# Substitutions in an antibody Fv against a Nitrogeniibacter sugar metabolism transcriptional regulator

The target was a sugar metabolism transcriptional regulator from Nitrogeniibacter.

Target sequence, possibly a single domain: MLLNRLRDTLKQRERASVQELSLALGMTPDALRAMLDTLERKGRVHKLPAQTNCGDCCKCNPDTLDVYAWSAPR

Starting Fv, numbered sequentially along each chain: VH: EVQLVQSGAEVKKPGESLKISCKGSGYDFSIYSIGWVRQMPGKGLEWMGIINLYYSDIRYSPSFQGQVTISADKSISTAYLQWSSLKASDTAMYYCARTRLNTYILAFWGQGTLVTVSS VL: DIVMTQSPDSLAVSLGERATINCKSSQSLYDEDWGSNLLAWYQQKPGQPPKLLIYWASTRASGVPDRFSGSGSGTDFTLTISSLQAEDVAVYYCQQTLEAPLTFGQGTKVEIK

The predicted pose of the binder on its target:
């Protein structure tokens, strides 16, 4: 159920930050990060490279700026 | 806005080399894939191959393996398709296309590069 | 290699009528990780590059009119134009997006009757 919602969100958006996923799914960042860590170990998601300068965005919690994508098929 | 701009039309003779380009803008070039598609005059679309810029992985259709080289230069957001020795049968329109992230779906297409090879 | 076969090769339809294009793959295009059938449809108007219409068998790409719809699953897929417009004169291609080589169907030419 929640796994399918995460998958569908990332499929549709291509990528999303932990903050964006937290808002979209109604999960706390900590709960969401735990799920993402599990999915990453299973090869279902991966973290995208850090963007360069974050300007005003660098005032945010750095961990909520981590951006994830659903892993490519094959 | 995502844009792919291809190099201009080419008129070449058999045996000559050629490298055509596809420059991406409006997105992070380094995490997407760029596919190449051939369309011979009056014919359908043929998938030639794809370069995944994130993994630096290149895959070719068996029909094009060893016939062309796909490459990219991330520093200038440009993908390339090249021949070491053109044949008349290489006369075609060549398209580059960027995928949706982590898919093989060709979501954004360049305008095409017409390559004419004749003596 | 997954073979993609379209039918018909060409199709003439009166303005405002329904156009139906079929695409068949030599093996199932369903992917459990994506939860989708990995099939795309493209439109190519004369003198223009191809344009993505549909992906994952039934998801309409941004900016594509509602009269275009995709359906089907497994090995059998359909593109439907519910009310053909003059600007829909084009060649339509299906493509499997499951695994390399990412093969296209041979194309279906749609004309006004």
């Amino acid at each position: 159920m929640l796994l399918n919602r995460l998958r569908d969100t990332l499929k549709q958006r291509e990528r999303a930050s932990v903050q964006e996923l937290s808002l979209a799914l109604g999960m706390t960042p900590d709960a969401l990060r735990a799920m993402l860590d599990t999915l990453e170990r299973k090869g279902r998601v991966h973290k995208l490279p850090a963007q360069t300068n974050c300007g005003d965005c660098c005032k945010c919690n750095p961990d909520t700026l981590d951006v994830y994508a659903w892993s490519a098929p094959r | 806005e995502v844009q792919l701009v291809q190099s201009g039309a080419e008129v070449k003779k058999p045996g000559e080399s050629l490298k055509i380009s596809c420059k991406g803008s409006g997105y992070d070039f380094s995490i997407y894939s760029i596919g190449w598609v051939r369309q011979m005059p009056g014919k359908g679309l043929e998938w030639m191959g794809i370069i995944n810029l994130y993994y630096s992985d290149i895959r070719y259709s068996p029909s094009f393996q060893g016939q062309v080289t796909i490459s990219a230069d991330k520093s200038i957001s440009t993908a390339y398709l090249q021949w070491s020795s053109l044949k008349a049968s290489d006369t075609a329109m060549y398209y580059c296309a960027r995928t949706r992230l982590n898919t093989y779906i060709l979501a954004f297409w360049g305008q095409g590069t017409l390559v004419t090879v004749s003596s | 290699d997954i073979v993609m076969t379209q039918s018909p090769d060409s199709l003439a339809v009166s303005l405002g009528e329904r156009a139906t294009i079929n695409c068949k793959s030599s093996q199932s295009l369903y992917d459990e990780d994506w939860g989708s059938n990995l099939l795309a449809w493209y439109q190519q108007k004369p003198g223009q590059p191809p344009k993505l219409l549909i992906y994952w068998a039934s998801t309409r790409a941004s900016g594509v009119p509602d009269r275009f719809s995709g359906s089907g699953s497994g090995t059998d897929f359909t593109l439907t134009i519910s009310s053909l417009q003059a600007e829909d004169v084009a060649v339509y291609y299906c493509q499997q997006t499951l695994e390399a080589p990412l093969t296209f169907g041979q194309g279906t030419k749609v004309e006004i009757k």

All structures and binding effects described here were predicted by computation rather than measured in a laboratory.

## Heavy-chain Asn102→Glu

The Asn102→Glu mutant, in CDR-H3, was a poorer predicted binder than the starting design and was set aside. The asparagine had hydrogen-bonded to target His46 and the backbone of target Trp70 while resting against target Ala72. With glutamate, the complex could not be modelled reliably. A longer, charged side chain may have fitted this polar site badly.

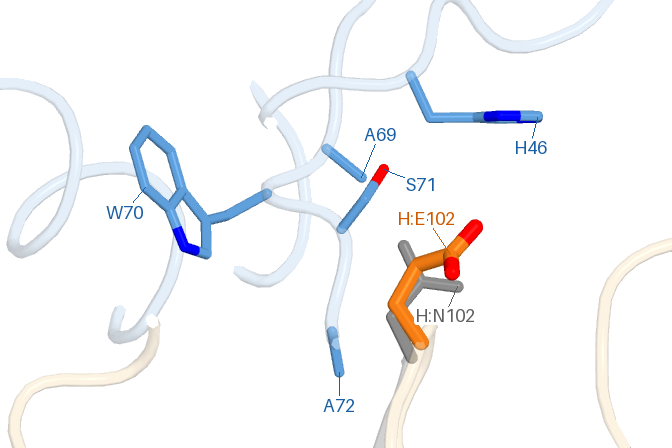
Heavy-chain Asn102→Glu, with the old side chain in gray, the new one in orange, and target residues including His46, Trp70 and Ala72 in blue. Dashes in these pictures mark polar contacts in a single prediction; the text counts only contacts that most of the models share.

## Heavy-chain Tyr55→Thr

In CDR-H2, Tyr55→Thr was predicted to improve binding, and this mutant became the running best. Tyrosine had only grazed target His46, and threonine made similarly marginal contact with target Pro73. Light-chain Glu99 lost its salt bridge to target Arg74. These contacts did not explain the gain, although they suggested that the large ring was dispensable.

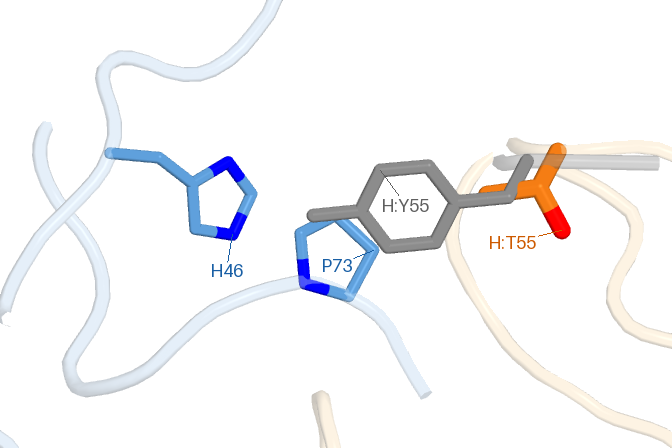
Heavy-chain Tyr55→Thr with target His46 and Pro73.

## Light-chain Leu98→Phe

Leu98→Phe, in CDR-L3, was expected to leave affinity about the same and was not kept. Phenylalanine packed against target Arg74, which leucine had scarcely reached. New contacts elsewhere included a hydrogen bond from heavy-chain Tyr54 to the backbone of target Lys47, but the salt bridge between heavy-chain Arg98 and target Glu14 disappeared. The gains and the loss may have cancelled.

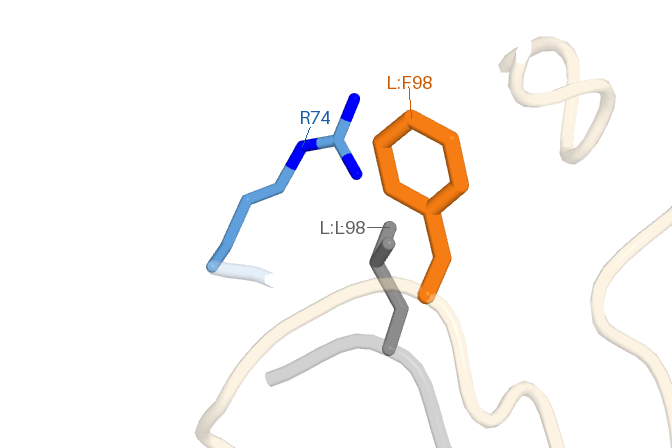
Light-chain Leu98→Phe with target Arg74.

## Heavy-chain Asn52→Asp

The CDR-H2 substitution Asn52→Asp was predicted to impair binding and was discarded. Asparagine had lain against target Arg74 and hydrogen-bonded to its backbone, whereas aspartate made no consistent target contact. Heavy-chain Tyr32 also stopped packing against target Glu14. Aspartate is similar in size to asparagine, so the likely cause was its negative charge or its lack of a side-chain hydrogen-bond donor.

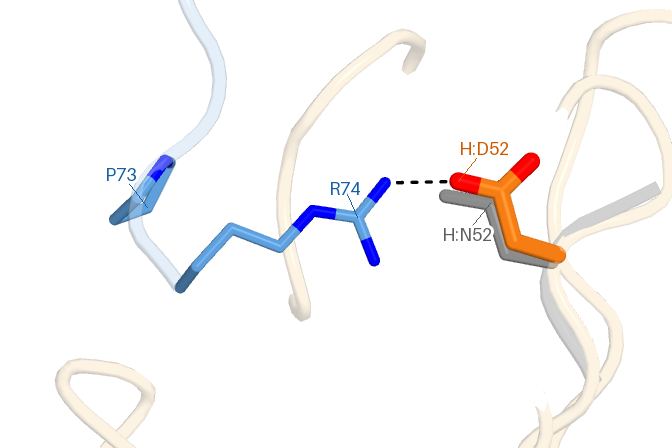
Heavy-chain Asn52→Asp with target Pro73 and Arg74.

## Light-chain Asp33→Gly

Asp33→Gly, in CDR-L1, was expected neither to help nor to hurt, and the running best was retained. Removing the side chain eliminated a salt bridge to target Arg44 and a hydrogen bond to target Ser71, but the residue's backbone still hydrogen-bonded to target Trp70. The carboxylate apparently offered little net benefit, perhaps because its interactions only just repaid the cost of shedding water.

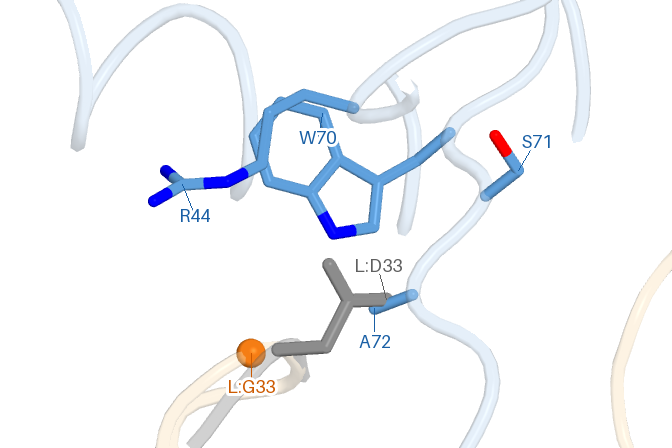
Light-chain Asp33→Gly with target Arg44, Trp70 and Ser71.

## Light-chain Leu98→Tyr

The Leu98→Tyr mutant was a predicted binder of about the same strength as the running best and was not adopted. Where leucine had brushed target Arg74, tyrosine both packed against it and formed a hydrogen bond. Aromatic rings often pair well with arginine, yet the two aromatic substitutions suggested that extra contact with this last residue of the target sequence was worth little from this position.

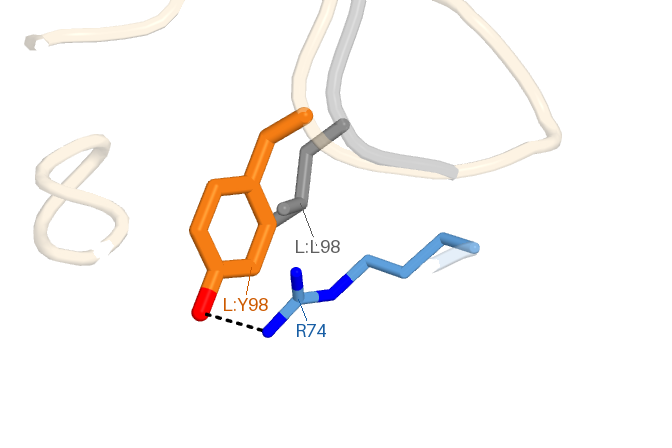
Light-chain Leu98→Tyr with target Arg74.

## Heavy-chain Arg100→Gln

Arg100→Gln, in CDR-H3, was expected to reduce affinity and was rejected. Arginine had hydrogen-bonded to the backbones of target Lys11 and Gln12 and packed against target Glu14. Glutamine kept only a faint contact with Glu14, which also lost its packing with heavy-chain Tyr32 and its salt bridge with heavy-chain Arg98. Arginine's reach and positive charge probably suited this patch of backbone groups beside an acidic side chain.

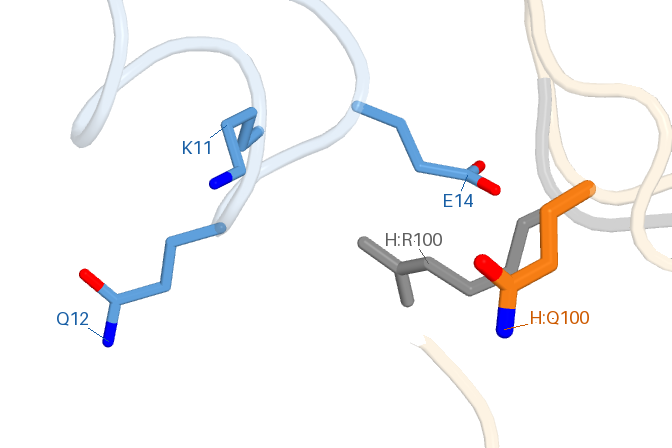
Heavy-chain Arg100→Gln with target Lys11, Gln12 and Glu14.

## Light-chain Trp34→Thr

The CDR-L1 mutant Trp34→Thr was a far poorer predicted binder, so tryptophan was retained. It had packed against target Lys11, Trp70 and Ser71, and its backbone had hydrogen-bonded to Lys11. No dependable binding arrangement emerged for threonine. Its small, branched side chain presumably could not span the surface covered by the indole ring.

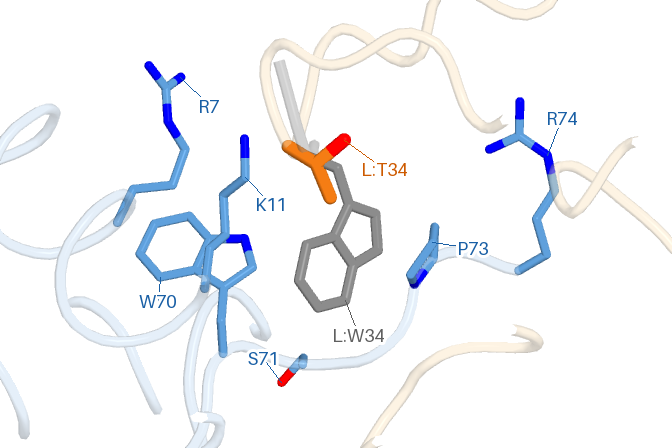
Light-chain Trp34→Thr with target residues including Lys11, Trp70 and Ser71.

## Light-chain Asp33→Asn

Asp33→Asn was expected to enhance affinity and joined heavy-chain Tyr55→Thr in the running best. A hydrogen bond replaced the salt bridge to target Arg44, and the backbone bond to target Trp70 persisted. The bond to target Ser71 was lost, as was that between heavy-chain Arg100 and the backbone of target Gln12. Together with the glycine result, this suggested that a neutral amide could engage Arg44 without the cost of partly burying a charge.

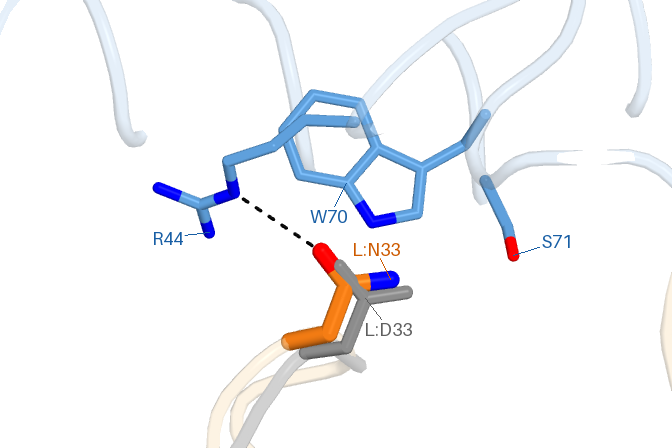
Light-chain Asp33→Asn with target Arg44, Trp70 and Ser71.

## Heavy-chain Leu101→Phe

In CDR-H3, Leu101→Phe was predicted to impair binding and was not carried forward. Both side chains packed against target Glu14, Arg15, Leu48 and Ala69, but the mutant lacked the hydrogen bond from this residue's backbone to Glu14. The salt bridge to Glu14 shifted from heavy-chain Arg98 to Arg100. Heavy-chain Tyr54 lost its packing with target Pro73, and light-chain Leu98 its backbone bond to target Arg74. The bulkier ring may have altered how the Fv sat on the target.

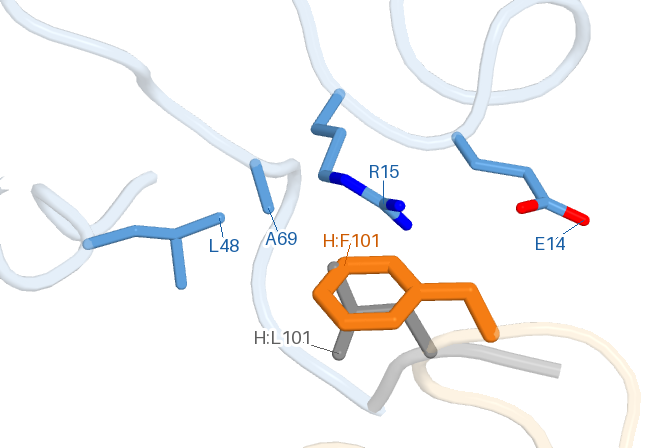
Heavy-chain Leu101→Phe with target Glu14, Arg15, Leu48 and Ala69.

## Light-chain Tyr55→Gln

The framework mutant Tyr55→Gln was a better predicted binder and became the running best. Tyrosine had made glancing contact with target Gln12, while glutamine had no stable contact with the target. Elsewhere, heavy-chain Ile31 gained packing against target Arg15. The benefit may have been indirect, since the local contacts did not account for it.

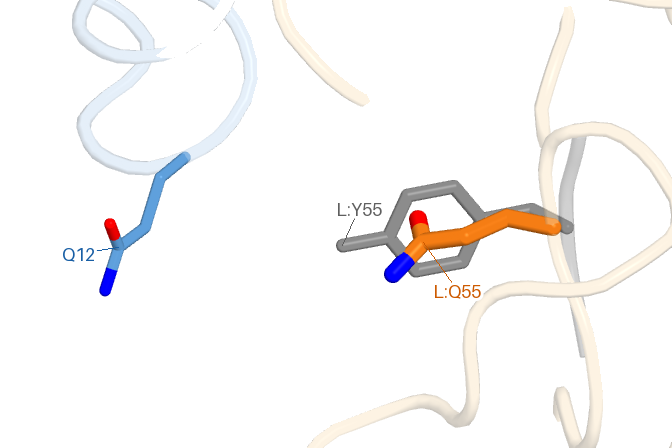
Light-chain Tyr55→Gln with target Gln12.

## Heavy-chain Asn102→Leu

Asn102→Leu was expected to reduce affinity sharply and was discarded. Asparagine's hydrogen bonds to target His46 and the backbones of target Trp70 and Ser71 gave way to packing against target His46, Ala69 and Ser71. Heavy-chain Ile31, Tyr54 and Tyr104 also lost packing contacts, although the light chain gained contacts with target Arg74. As with glutamate, the result pointed to a need for a compact, neutral, polar side chain.

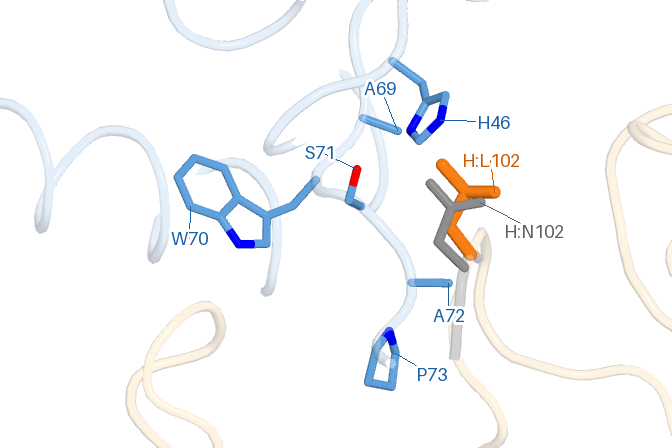
Heavy-chain Asn102→Leu with target residues including His46, Ala69, Trp70 and Ser71.

## Heavy-chain Leu101→Phe

Repeated in the running best that now carried light-chain Gln55, Leu101→Phe was predicted to impair binding severely and was again rejected. This time the backbone bond to target Glu14 survived, and the ring added target Leu48 to leucine's packing partners. Loss of that bond therefore could not explain both results. In each case, however, heavy-chain Tyr54 lost its packing with target Pro73 and light-chain Leu98 lost its backbone bond to target Arg74, consistent with extra bulk disturbing other parts of the interface.

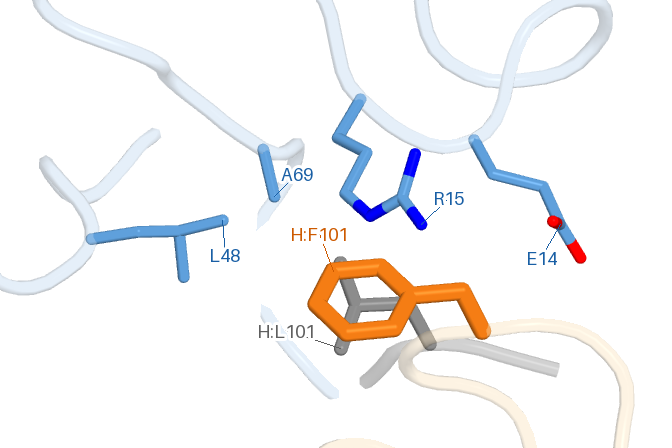
Heavy-chain Leu101→Phe with target Glu14, Arg15, Leu48 and Ala69.

## Light-chain Gly35→Ala

Gly35→Ala, in CDR-L1, left predicted binding essentially unchanged and was not kept. Alanine packed against target Arg7, which glycine had only skimmed, and heavy-chain Asn102 gained contact with target Ala72. There appeared to be room for a methyl group, but little to gain from so small a surface.

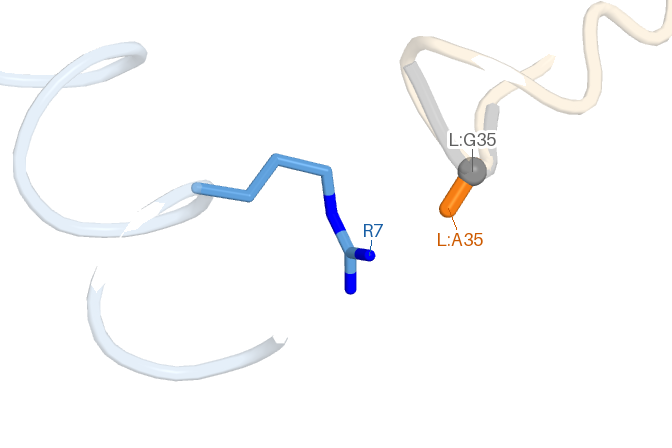
Light-chain Gly35→Ala with target Arg7.

## Heavy-chain Tyr54→Leu

The CDR-H2 substitution Tyr54→Leu was expected to have little effect on affinity, and the running best stood. Leucine preserved tyrosine's packing against target Pro49 and Pro73 but not against target His46. Nonpolar contact with the prolines seemed sufficient here, with no evident need for the ring or its hydroxyl.

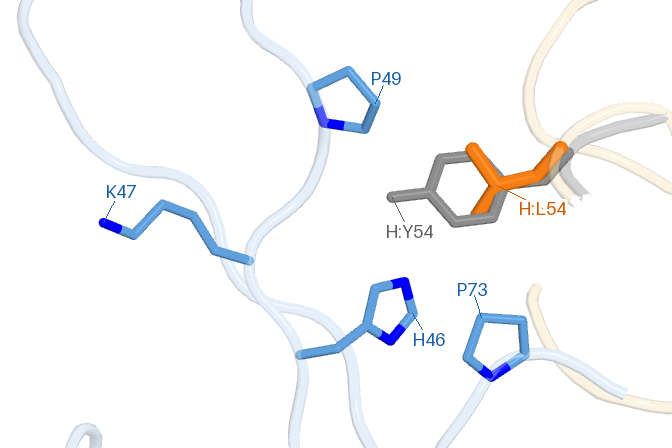
Heavy-chain Tyr54→Leu with target His46, Pro49 and Pro73.

## Light-chain Asn33→Trp

Asn33→Trp was expected to hurt binding and was set aside. The backbone bond to target Trp70 remained, but the hydrogen bond to target Arg44 was replaced by packing against target Arg44 and Ser71. Heavy-chain Ile31 also lost its packing with target Arg15. A large ring was apparently a poor exchange for a small amide among these polar residues.

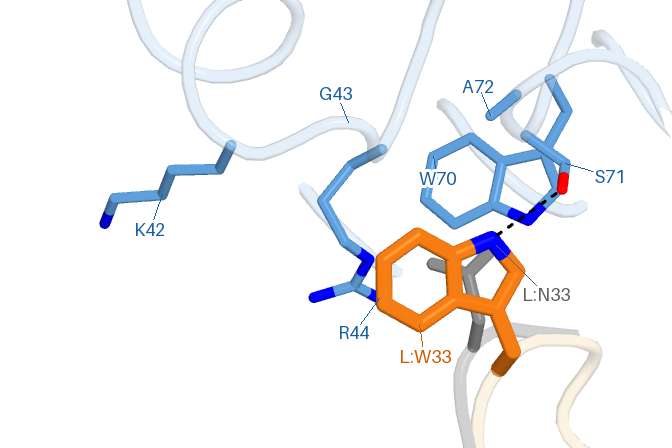
Light-chain Asn33→Trp with target residues including Arg44, Trp70 and Ser71.

## Final design

The overall best design carried heavy-chain Tyr55→Thr and light-chain Asp33→Asn/Tyr55→Gln. It was a far better predicted binder than the starting Fv, and its interface was modelled with moderate confidence.

Final sequence: VH: EVQLVQSGAEVKKPGESLKISCKGSGYDFSIYSIGWVRQMPGKGLEWMGIINLYTSDIRYSPSFQGQVTISADKSISTAYLQWSSLKASDTAMYYCARTRLNTYILAFWGQGTLVTVSS VL: DIVMTQSPDSLAVSLGERATINCKSSQSLYDENWGSNLLAWYQQKPGQPPKLLIQWASTRASGVPDRFSGSGSGTDFTLTISSLQAEDVAVYYCQQTLEAPLTFGQGTKVEIK

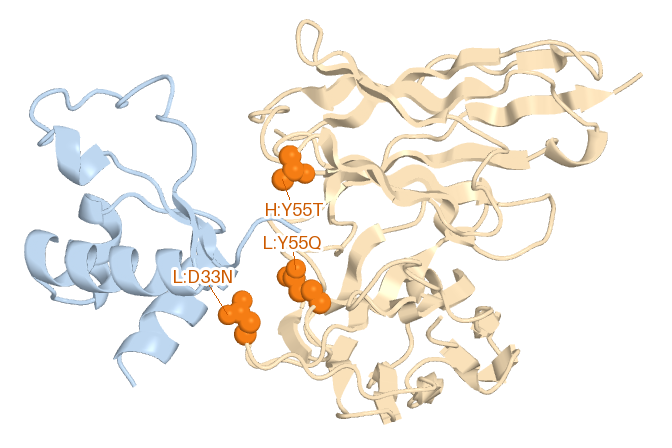
The final complex, with the target in pale blue, the Fv in pale orange, and the side chains that differ from the start as orange spheres.

## What the predictions favored

The modelled interface depended chiefly on CDR-H3 and CDR-L1. In the heavy chain, the predictions favored a long, positive Arg100 beside target Lys11 and Glu14, a moderately sized aliphatic Leu101 against target Glu14, Arg15 and Ala69, and a small amide at Asn102 to bond with target His46 and the nearby backbone. Neutral Asn52 in CDR-H2 was also preferred to aspartate. In the light chain, they favored a broad aromatic Trp34 across target Lys11 and Trp70, and a neutral, polar Asn33 facing target Arg44.

At position 55 of each chain, a smaller polar residue was preferred to a tyrosine that hardly reached the target. Heavy-chain position 54 tolerated leucine, light-chain position 35 alanine, and light-chain position 98 aromatic rings, all without predicted gain. The predictions argued against acidic replacements for heavy-chain Asn52 or Asn102, a nonpolar replacement for heavy-chain Asn102, shortening heavy-chain Arg100 or light-chain Trp34, and placing bulky rings at heavy-chain position 101 or light-chain position 33.